# Side-chain replacements in a minibinder against an Aha1-like domain

The starting design was a 68-residue helical minibinder, modelled against an Activator of Hsp90 ATPase homologue 1/2-like C-terminal domain-containing protein.

Starting design: QKEDMNPWQMIFAMALLPGHREMVAAHMKKLGKTGEPTEAEREEVLRANFSPEKQDLIRKAALWEARQ

Target: MKAENNHFAKAEMLIRKPVSEVFQAFINPEITRKFWFTKGSGKLEQDTTTEWTWEMYGFSLTVTTHVLQENHKIVIEWGNPDETTLVEWIFSPLNENETFVSITNSGLKGDADKIIDQVRNSTEGFTLVLAGAKAYLEHNILLNLVLDRFPKGLA

Here is the predicted structure of the unmutated complex.
Amino acid sequence: MKAENNHFAKAEMLIRKPVSEVFQAFINPEITRKFWFTKGSGKLEQDTTTEWTWEMYGFSLTVTTHVLQENHKIVIEWGNPDETTLVEWIFSPLNENETFVSITNSGLKGDADKIIDQVRNSTEGFTLVLAGAKAYLEHNILLNLVLDRFPKGLA
Amino acid sequence: QKEDMNPWQMIFAMALLPGHREMVAAHMKKLGKTGEPTEAEREEVLRANFSPEKQDLIRKAALWEARQ
Repeated sequence: MKAENNHFAKAEMLIRKPVSEVFQAFINPEITRKFWFTKGSGKLEQDTTTEWTWEMYGFSLTVTTHVLQENHKIVIEWGNPDETTLVEWIFSPLNENETFVSITNSGLKGDADKIIDQVRNSTEGFTLVLAGAKAYLEHNILLNLVLDRFPKGLA
Repeated sequence: QKEDMNPWQMIFAMALLPGHREMVAAHMKKLGKTGEPTEAEREEVLRANFSPEKQDLIRKAALWEARQ
């Protein structure tokens, strides 16, 4: 695993729930599927590989979990073989019922223009994921934010 | 430099592909044509109906699918 530059995308959000609940939402695909991918092959576990699937698109990604520190940090590697990047979650409890989540996508590759596009797309994508997680965990609402970013009938 | 499309770009591109396919099909039907659309016909529809950002994602997704 190599992250040889300092370019990164970052998305952050306060989620008004205990850190244990927010952490579980990102490792347990039965919860994560409510706001991100639609199917996961298993829970994230240290040094294992899982598959995330967007069933409506017939599209899957392989995810390798490198660091899993309960209620604190997740680091995964994802993407096409030989072009993977790193995604890090840091979970910071502000108090018993509030968790600040910081997601960083690093190890981005390519020339300056390609890196700028990746930063833009990953920042947007992880912000949608965090907003969906907040809606679901705090209010039990399914927002479908990724799907609704590019609705049919609007170019 | 091999692939410049990260997972979020792929996720967003996959969301866009059905809409582009539908618009191409409607265009071909309007012209009374059957059979597989040409590259030029797909590109014409893409340029006419999608913003530059979306055009770029759709082109990358089409290249990715062709390699599968």

The binder's first helix lay along a largely aromatic surface. Binder P7 rested on target L61, W78 and G79, binder W8 reached between target W36, W78 and the helix bearing F126, and binder M10, I11, M14 and A15 covered the area around target W54, Y57 and F59. The binder's third helix also touched the target, including its C-terminal tail.

All structures and outcomes here were computed, and none was confirmed by experiment. Each variant was compared with the working design, the best one up to that point, and its replacements were carried forward only if it ranked higher.

## F12R

Binder F12, in the first helix, lay against target N121, E124, L128 and F150. Taken on its own, F12R appeared to favor binding in the prediction, and it entered the working design.

Arginine kept only the contact with target F150, while binder W8 and I11 both gained contact with that ring and I11 also reached target Y57. Removing the phenyl group may have let these neighbors settle more closely.

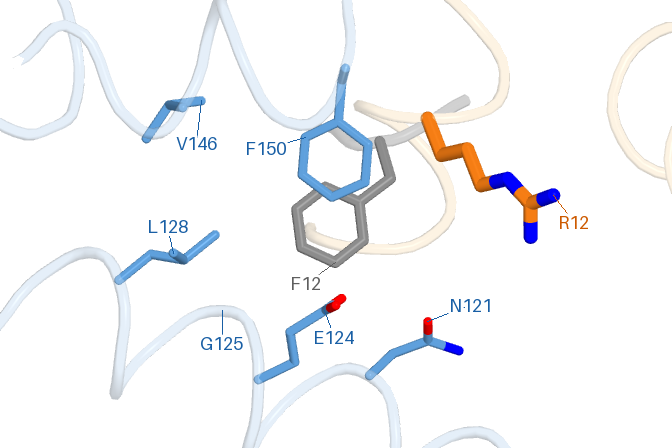
F12R, with the old side chain in gray, the new one in orange, and target residues including N121, E124, L128 and F150 in blue. Dashes in these pictures mark polar contacts in a single prediction; some don't hold up in repeat predictions, and the text doesn't count them.

## P7F

Binder P7 began the first helix, against target L61, W78 and G79. With P7F swapped in, the design ended up a far weaker predicted binder.

Phenylalanine reached target W54 and F59 but left G79, and binder W8 lost contact with target W78. The large ring probably crowded a site suited to compact proline.

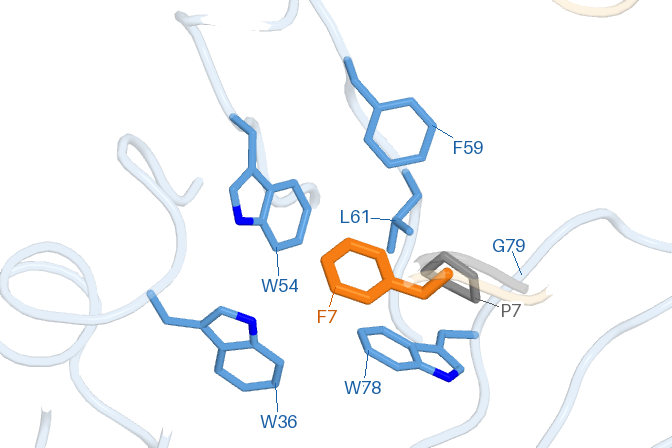
P7F among target W54, F59, L61, W78 and G79.

## P7H

Histidine took the place of the same binder proline beside target L61, W78 and G79. Our calculations indicated that P7H strongly disfavored complex formation with the target.

Histidine touched the same residues as phenylalanine had, and again binder W8 separated from target W78. Two rings of different polarity behaved alike, suggesting a problem of size or of losing proline's backbone constraint.

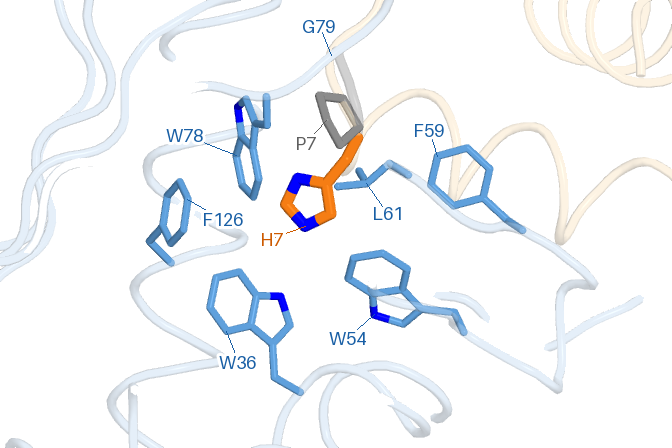
P7H among target W54, F59, L61 and W78.

## W8D

Binder W8, in the first helix, was surrounded by target W36, W78, N121, S122, G125, F126, V129 and F150. The prediction suggested that W8D might render the binder far less potent at binding the target than the working design.

The binder could no longer be placed reliably. Aspartate would probably leave this mostly nonpolar pocket unfilled while putting a charge where little water could reach it.

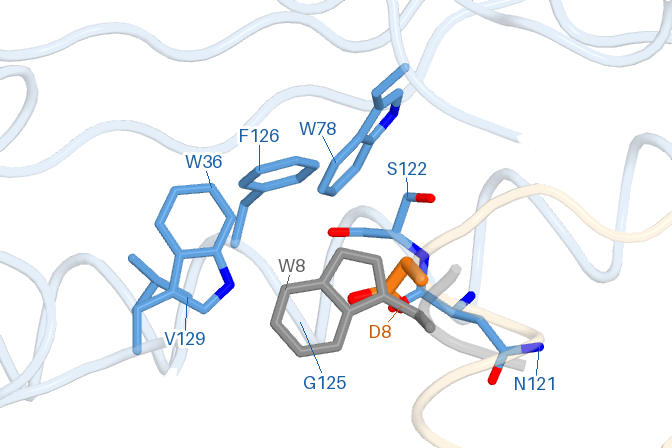
W8D with target W36, W78, G125, F126 and V129.

## K2H/N6Y/L16N

In the binder's N-terminal loop, K2 grazed target E83 and N6 hydrogen-bonded to target S122, while L16 in the first helix brushed target L154. When the binder underwent K2H/N6Y/L16N, its complex was predicted to form less readily.

Binder Y6 hydrogen-bonded to target D117 and N121, but binder W8 and Q9 lost their packing against N121. Binder H2 had no lasting partner, and N16 only skimmed the target's tail. Tyrosine may have displaced useful packing, though the loss could not be assigned to one replacement.

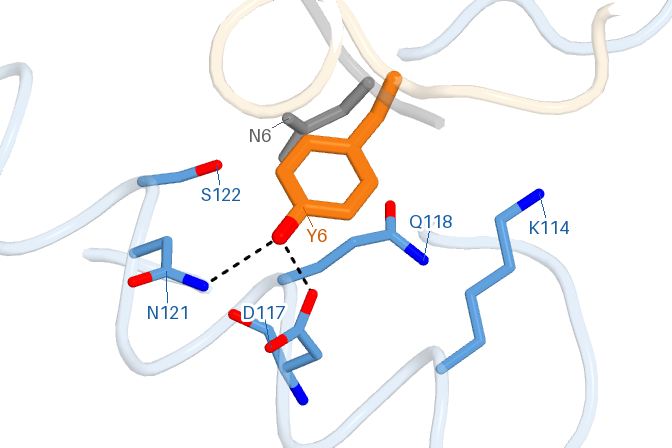
N6Y beside target D117, Q118, N121 and S122.

## I11W

Binder I11, in the first helix, sat among target W54, Y57, F59 and F150. Should the binder carry I11W, the calculation said, its affinity for the target would fall sharply.

No dependable binding arrangement emerged. The surrounding aromatic rings probably left room for a medium aliphatic side chain but not for an indole.

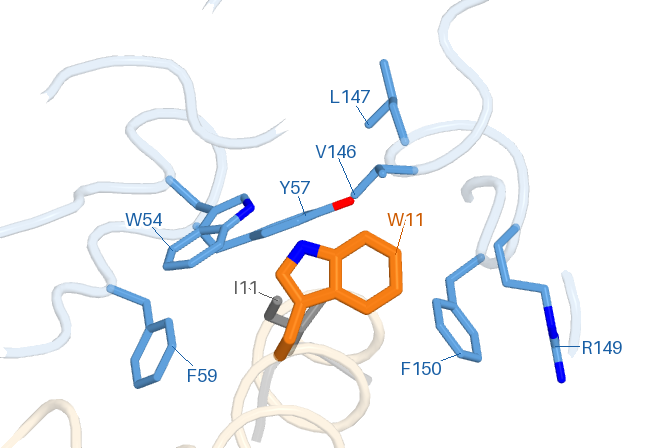
I11W with target W54, Y57, F59 and F150.

## L16V

Binder L16 made only glancing contact with target L154. Taken on its own, L16V appeared to disfavor binding in the model.

Valine lightly touched target G153 and L154, and binder R12 came near the similarly charged target R149. That repulsion or valine's low helix propensity may have contributed, but such faint contacts did not establish a cause.

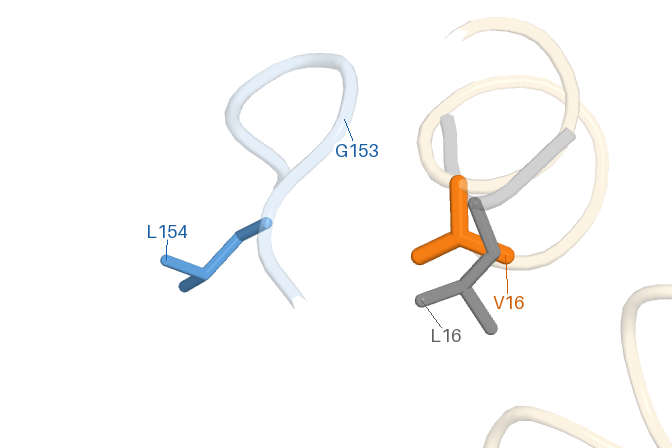
L16V beside target G153 and L154.

## W8E

Glutamate replaced binder W8 in the pocket lined by target W36, W78, F126 and V129. Swapping in W8E left a much weaker binder in the prediction.

As with aspartate, the binder's position became uncertain. An extra methylene did not rescue the acidic side chain, consistent with a pocket that needs a large, nonpolar occupant.

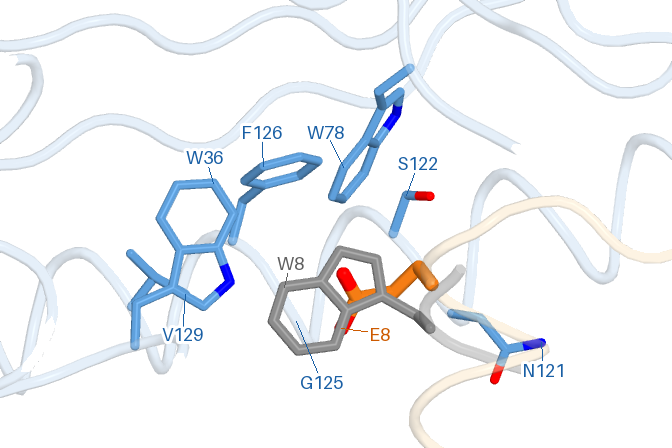
W8E with target W36, W78, F126 and V129.

## K54L

Binder K54, in the third helix, lay against target A155 and hydrogen-bonded to its backbone. Our calculations indicated that K54L disfavored complex formation.

Leucine made no persistent contact with the target. Its side chain cannot donate a hydrogen bond, so the replacement probably released a polar tether to the end of the target chain.

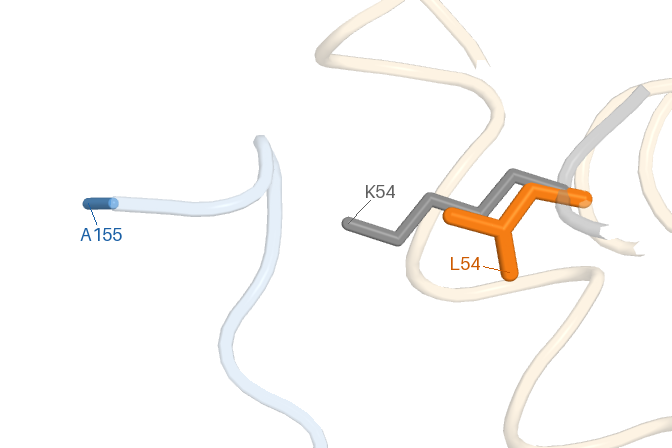
K54L beside target A155.

## E3I

Binder E3, in the N-terminal loop, rested against target K114. Modelling suggested that E3I might make the binder more potent at binding the target, and it joined F12R in the working design.

The backbones of binder I3 and M5 now hydrogen-bonded to target N80. Binder K2 formed a salt bridge with target E83, and binder D4 was no longer near that like charge. The benefit seemed to come from a repositioned loop more than from isoleucine's own packing.

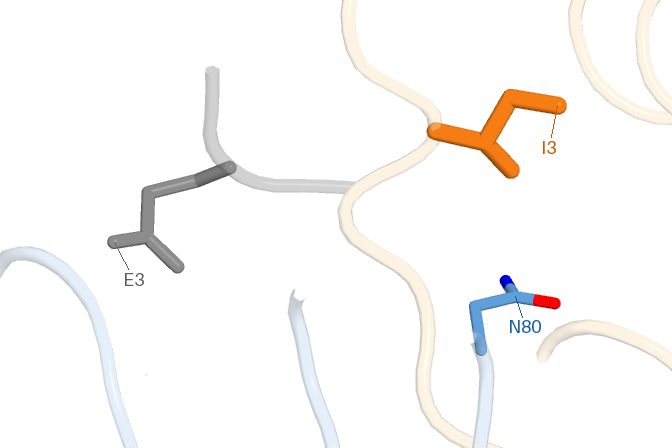
E3I near target N80, with the old binder laid onto the new pose.

## N6G

Binder N6, just ahead of the first helix, hydrogen-bonded to target S122. If the binder underwent N6G, its complex was expected to form about as readily as before, and N6 stayed.

Glycine had no stable target partner. The lost bond may have been worth little in competition with water, or glycine's backbone freedom may have offset it.

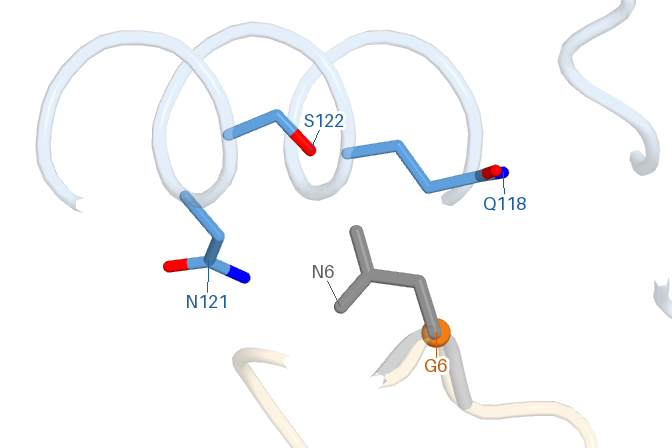
N6G near target Q118, N121 and S122.

## N6G/I11L/W64R

Binder N6 bonded to target S122, binder I11 sat among target W54, Y57, F59 and F150, and binder W64 in the third helix touched target F59. Should the binder carry N6G/I11L/W64R, its predicted affinity would hold roughly steady. The set was not carried forward.

Binder G6 lost its bond, while L11 kept isoleucine's aromatic partners. Binder R64 still touched target F59 and added hydrogen bonds to target N80 and the S60 backbone, but binder K2 lost its salt bridge. Gains and losses may have cancelled, or each may have been small.

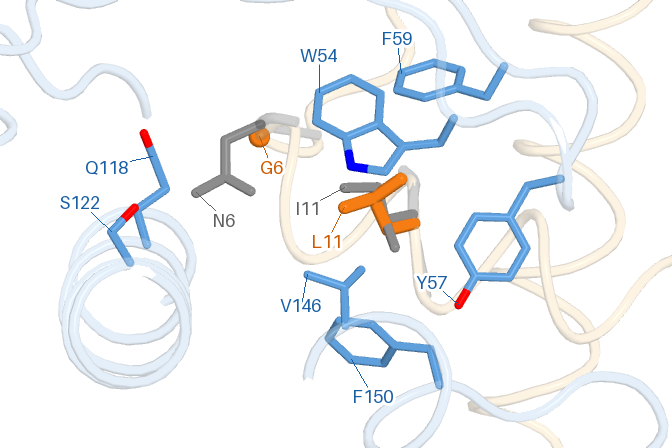
I11L and N6G with target W54, Y57, F59, S122 and F150.

## E53W

Binder E53, in the third helix, had no consistent target contact in the working design. Taken on its own, E53W appeared binding-neutral in the calculation and was not kept.

Tryptophan found no partner either. Elsewhere, binder Q9 gained a hydrogen bond to target D117, and binder R12 approached the positive target R149. A large hydrophobic group presumably offered little without a surface to cover.

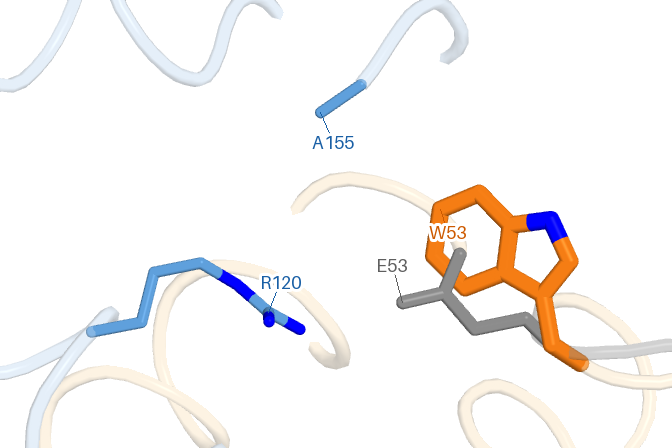
E53W with target R120 and A155.

## Q9Y/I11W/M14F

Along the first helix, binder Q9 touched target N121, binder I11 occupied the aromatic cluster around target W54, and binder M14 touched target F59. With Q9Y/I11W/M14F swapped in, the design ended up a far weaker binder by computation.

The modelled complex was too uncertain for new contacts to be read. I11W had done the same alone, so crowding at binder position 11 was a plausible cause, and the effects of the other replacements remained unknown.

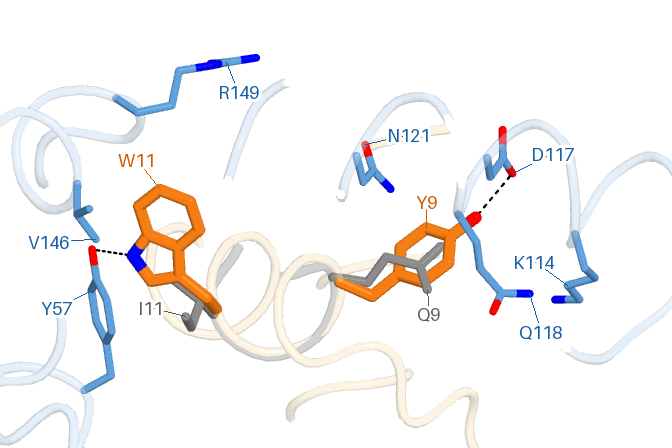
I11W and Q9Y with target Y57, D117, Q118, N121 and V146.

## M5L/I11L/P18M

Binder M5, in the N-terminal loop, bonded through its backbone to target N80. In the first helix, binder I11 faced target W54, Y57, F59 and F150, and binder P18 touched target K152. Our calculations indicated that M5L/I11L/P18M favored complex formation, and all three replacements entered the working design.

Both leucines kept their predecessors' contacts, while binder M18 added target M56 and Y57. Binder R12 gained a hydrogen bond to the target A155 backbone as binder K54 lost its own. Methionine's reach and the removal of a proline from within a helix could explain the gain, but no variant isolated P18M.

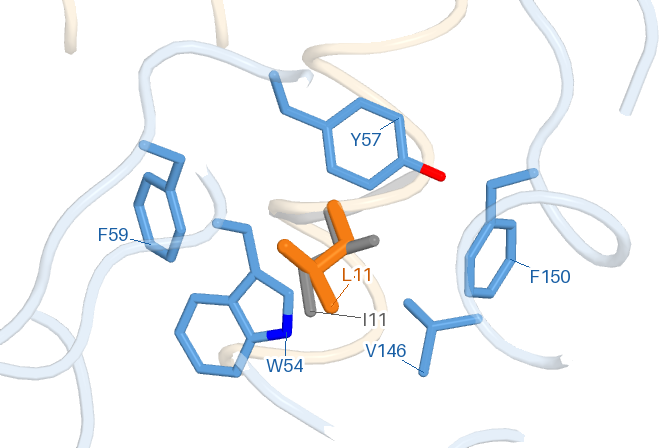
I11L among target W54, Y57, F59, V146 and F150.

## I3L

Binder I3 held target N80 through a backbone hydrogen bond. The model suggested that I3L might leave the binder about as potent at binding as the working design, which kept I3.

The backbones of binder L3 and D4 bonded to target E83, while the loop lost its bonds to target N80 and the salt bridge from binder K2. This loop apparently had more than one comparable way to lie.

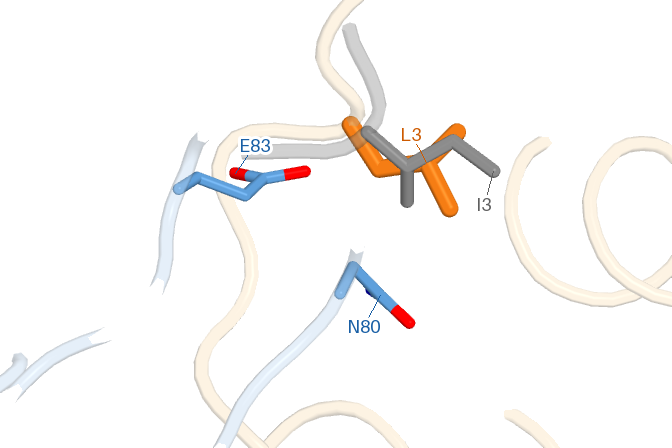
I3L near target N80 and E83.

## L16H

Binder L16 now lay against target G153. When the binder underwent L16H, its complex was predicted to form about as readily, so leucine remained.

Histidine leaned on target L154 instead, and binder W64 added contacts with target G58 and S60. Binder position 16 seemed peripheral enough to accept a polar ring, although valine had fared worse in an earlier working design.

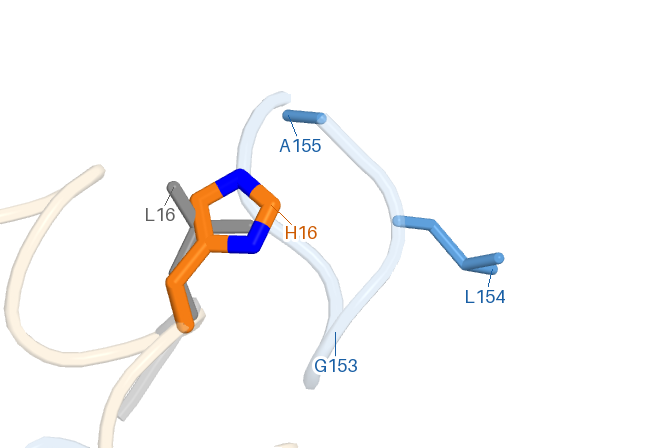
L16H beside target G153, L154 and A155.

## L11P/M18I/V24L

In the first helix, binder L11 touched target W54, Y57, F59 and F150, binder M18 touched target M56, Y57 and K152, and binder V24 had no regular target partner. Should the binder carry L11P/M18I/V24L, its computed affinity would fall steeply.

Binder P11 lost target W54, binder I18 lost target M56, and binder L24 remained unengaged. The hydrogen bonds from binder I3 to target N80 and binder N6 to target S122 also disappeared. Proline lacks a backbone NH and may have distorted the helix, but its share of the loss was not separated from the others.

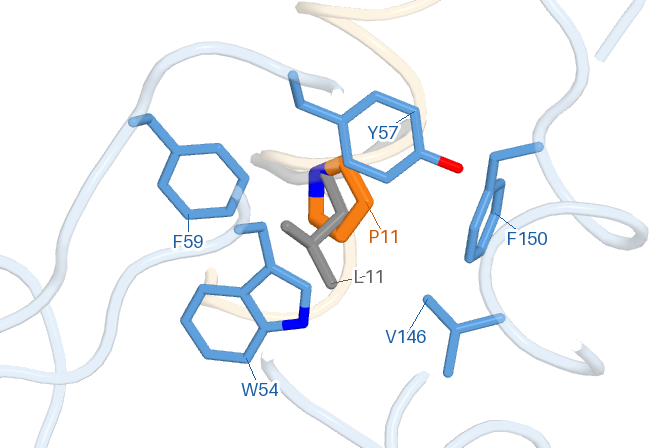
L11P among target W54, Y57, F59 and F150.

## The final design and what the target favors

The best design carried E3I/M5L/I11L/F12R/P18M. It ranked far above the start, and its interface was predicted with confidence.

Final design: QKIDLNPWQMLRAMALLMGHREMVAAHMKKLGKTGEPTEAEREEVLRANFSPEKQDLIRKAALWEARQ

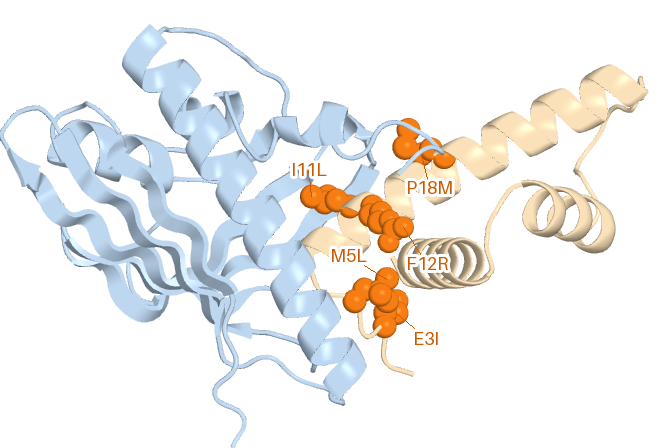
The whole final complex, with the target in pale blue, the binder in pale orange and the side chains that differ from the start as orange spheres.

The predictions favored an interface carried by the binder's first helix, with compact proline at position 7, tryptophan at 8 in the pocket lined by target W36, W78 and F126, and isoleucine or leucine at 11 among target W54, Y57, F59 and F150. Arginine was preferred to phenylalanine at binder position 12. Methionine at 18 extended the packing to target M56 and Y57, though its support came only from a combined variant.

Around that core, the predictions favored isoleucine or leucine at binder position 3, with the loop backbone bonded to target N80 or E83, and lysine over leucine at binder position 54. They tolerated glycine at 6, histidine at 16 and tryptophan at 53. They argued against aromatic rings at 7, acids at 8, tryptophan and probably proline at 11, and valine at 16. In the core, a side chain that fitted its space was favored over a bulkier one, even when the bulkier one touched more of the target.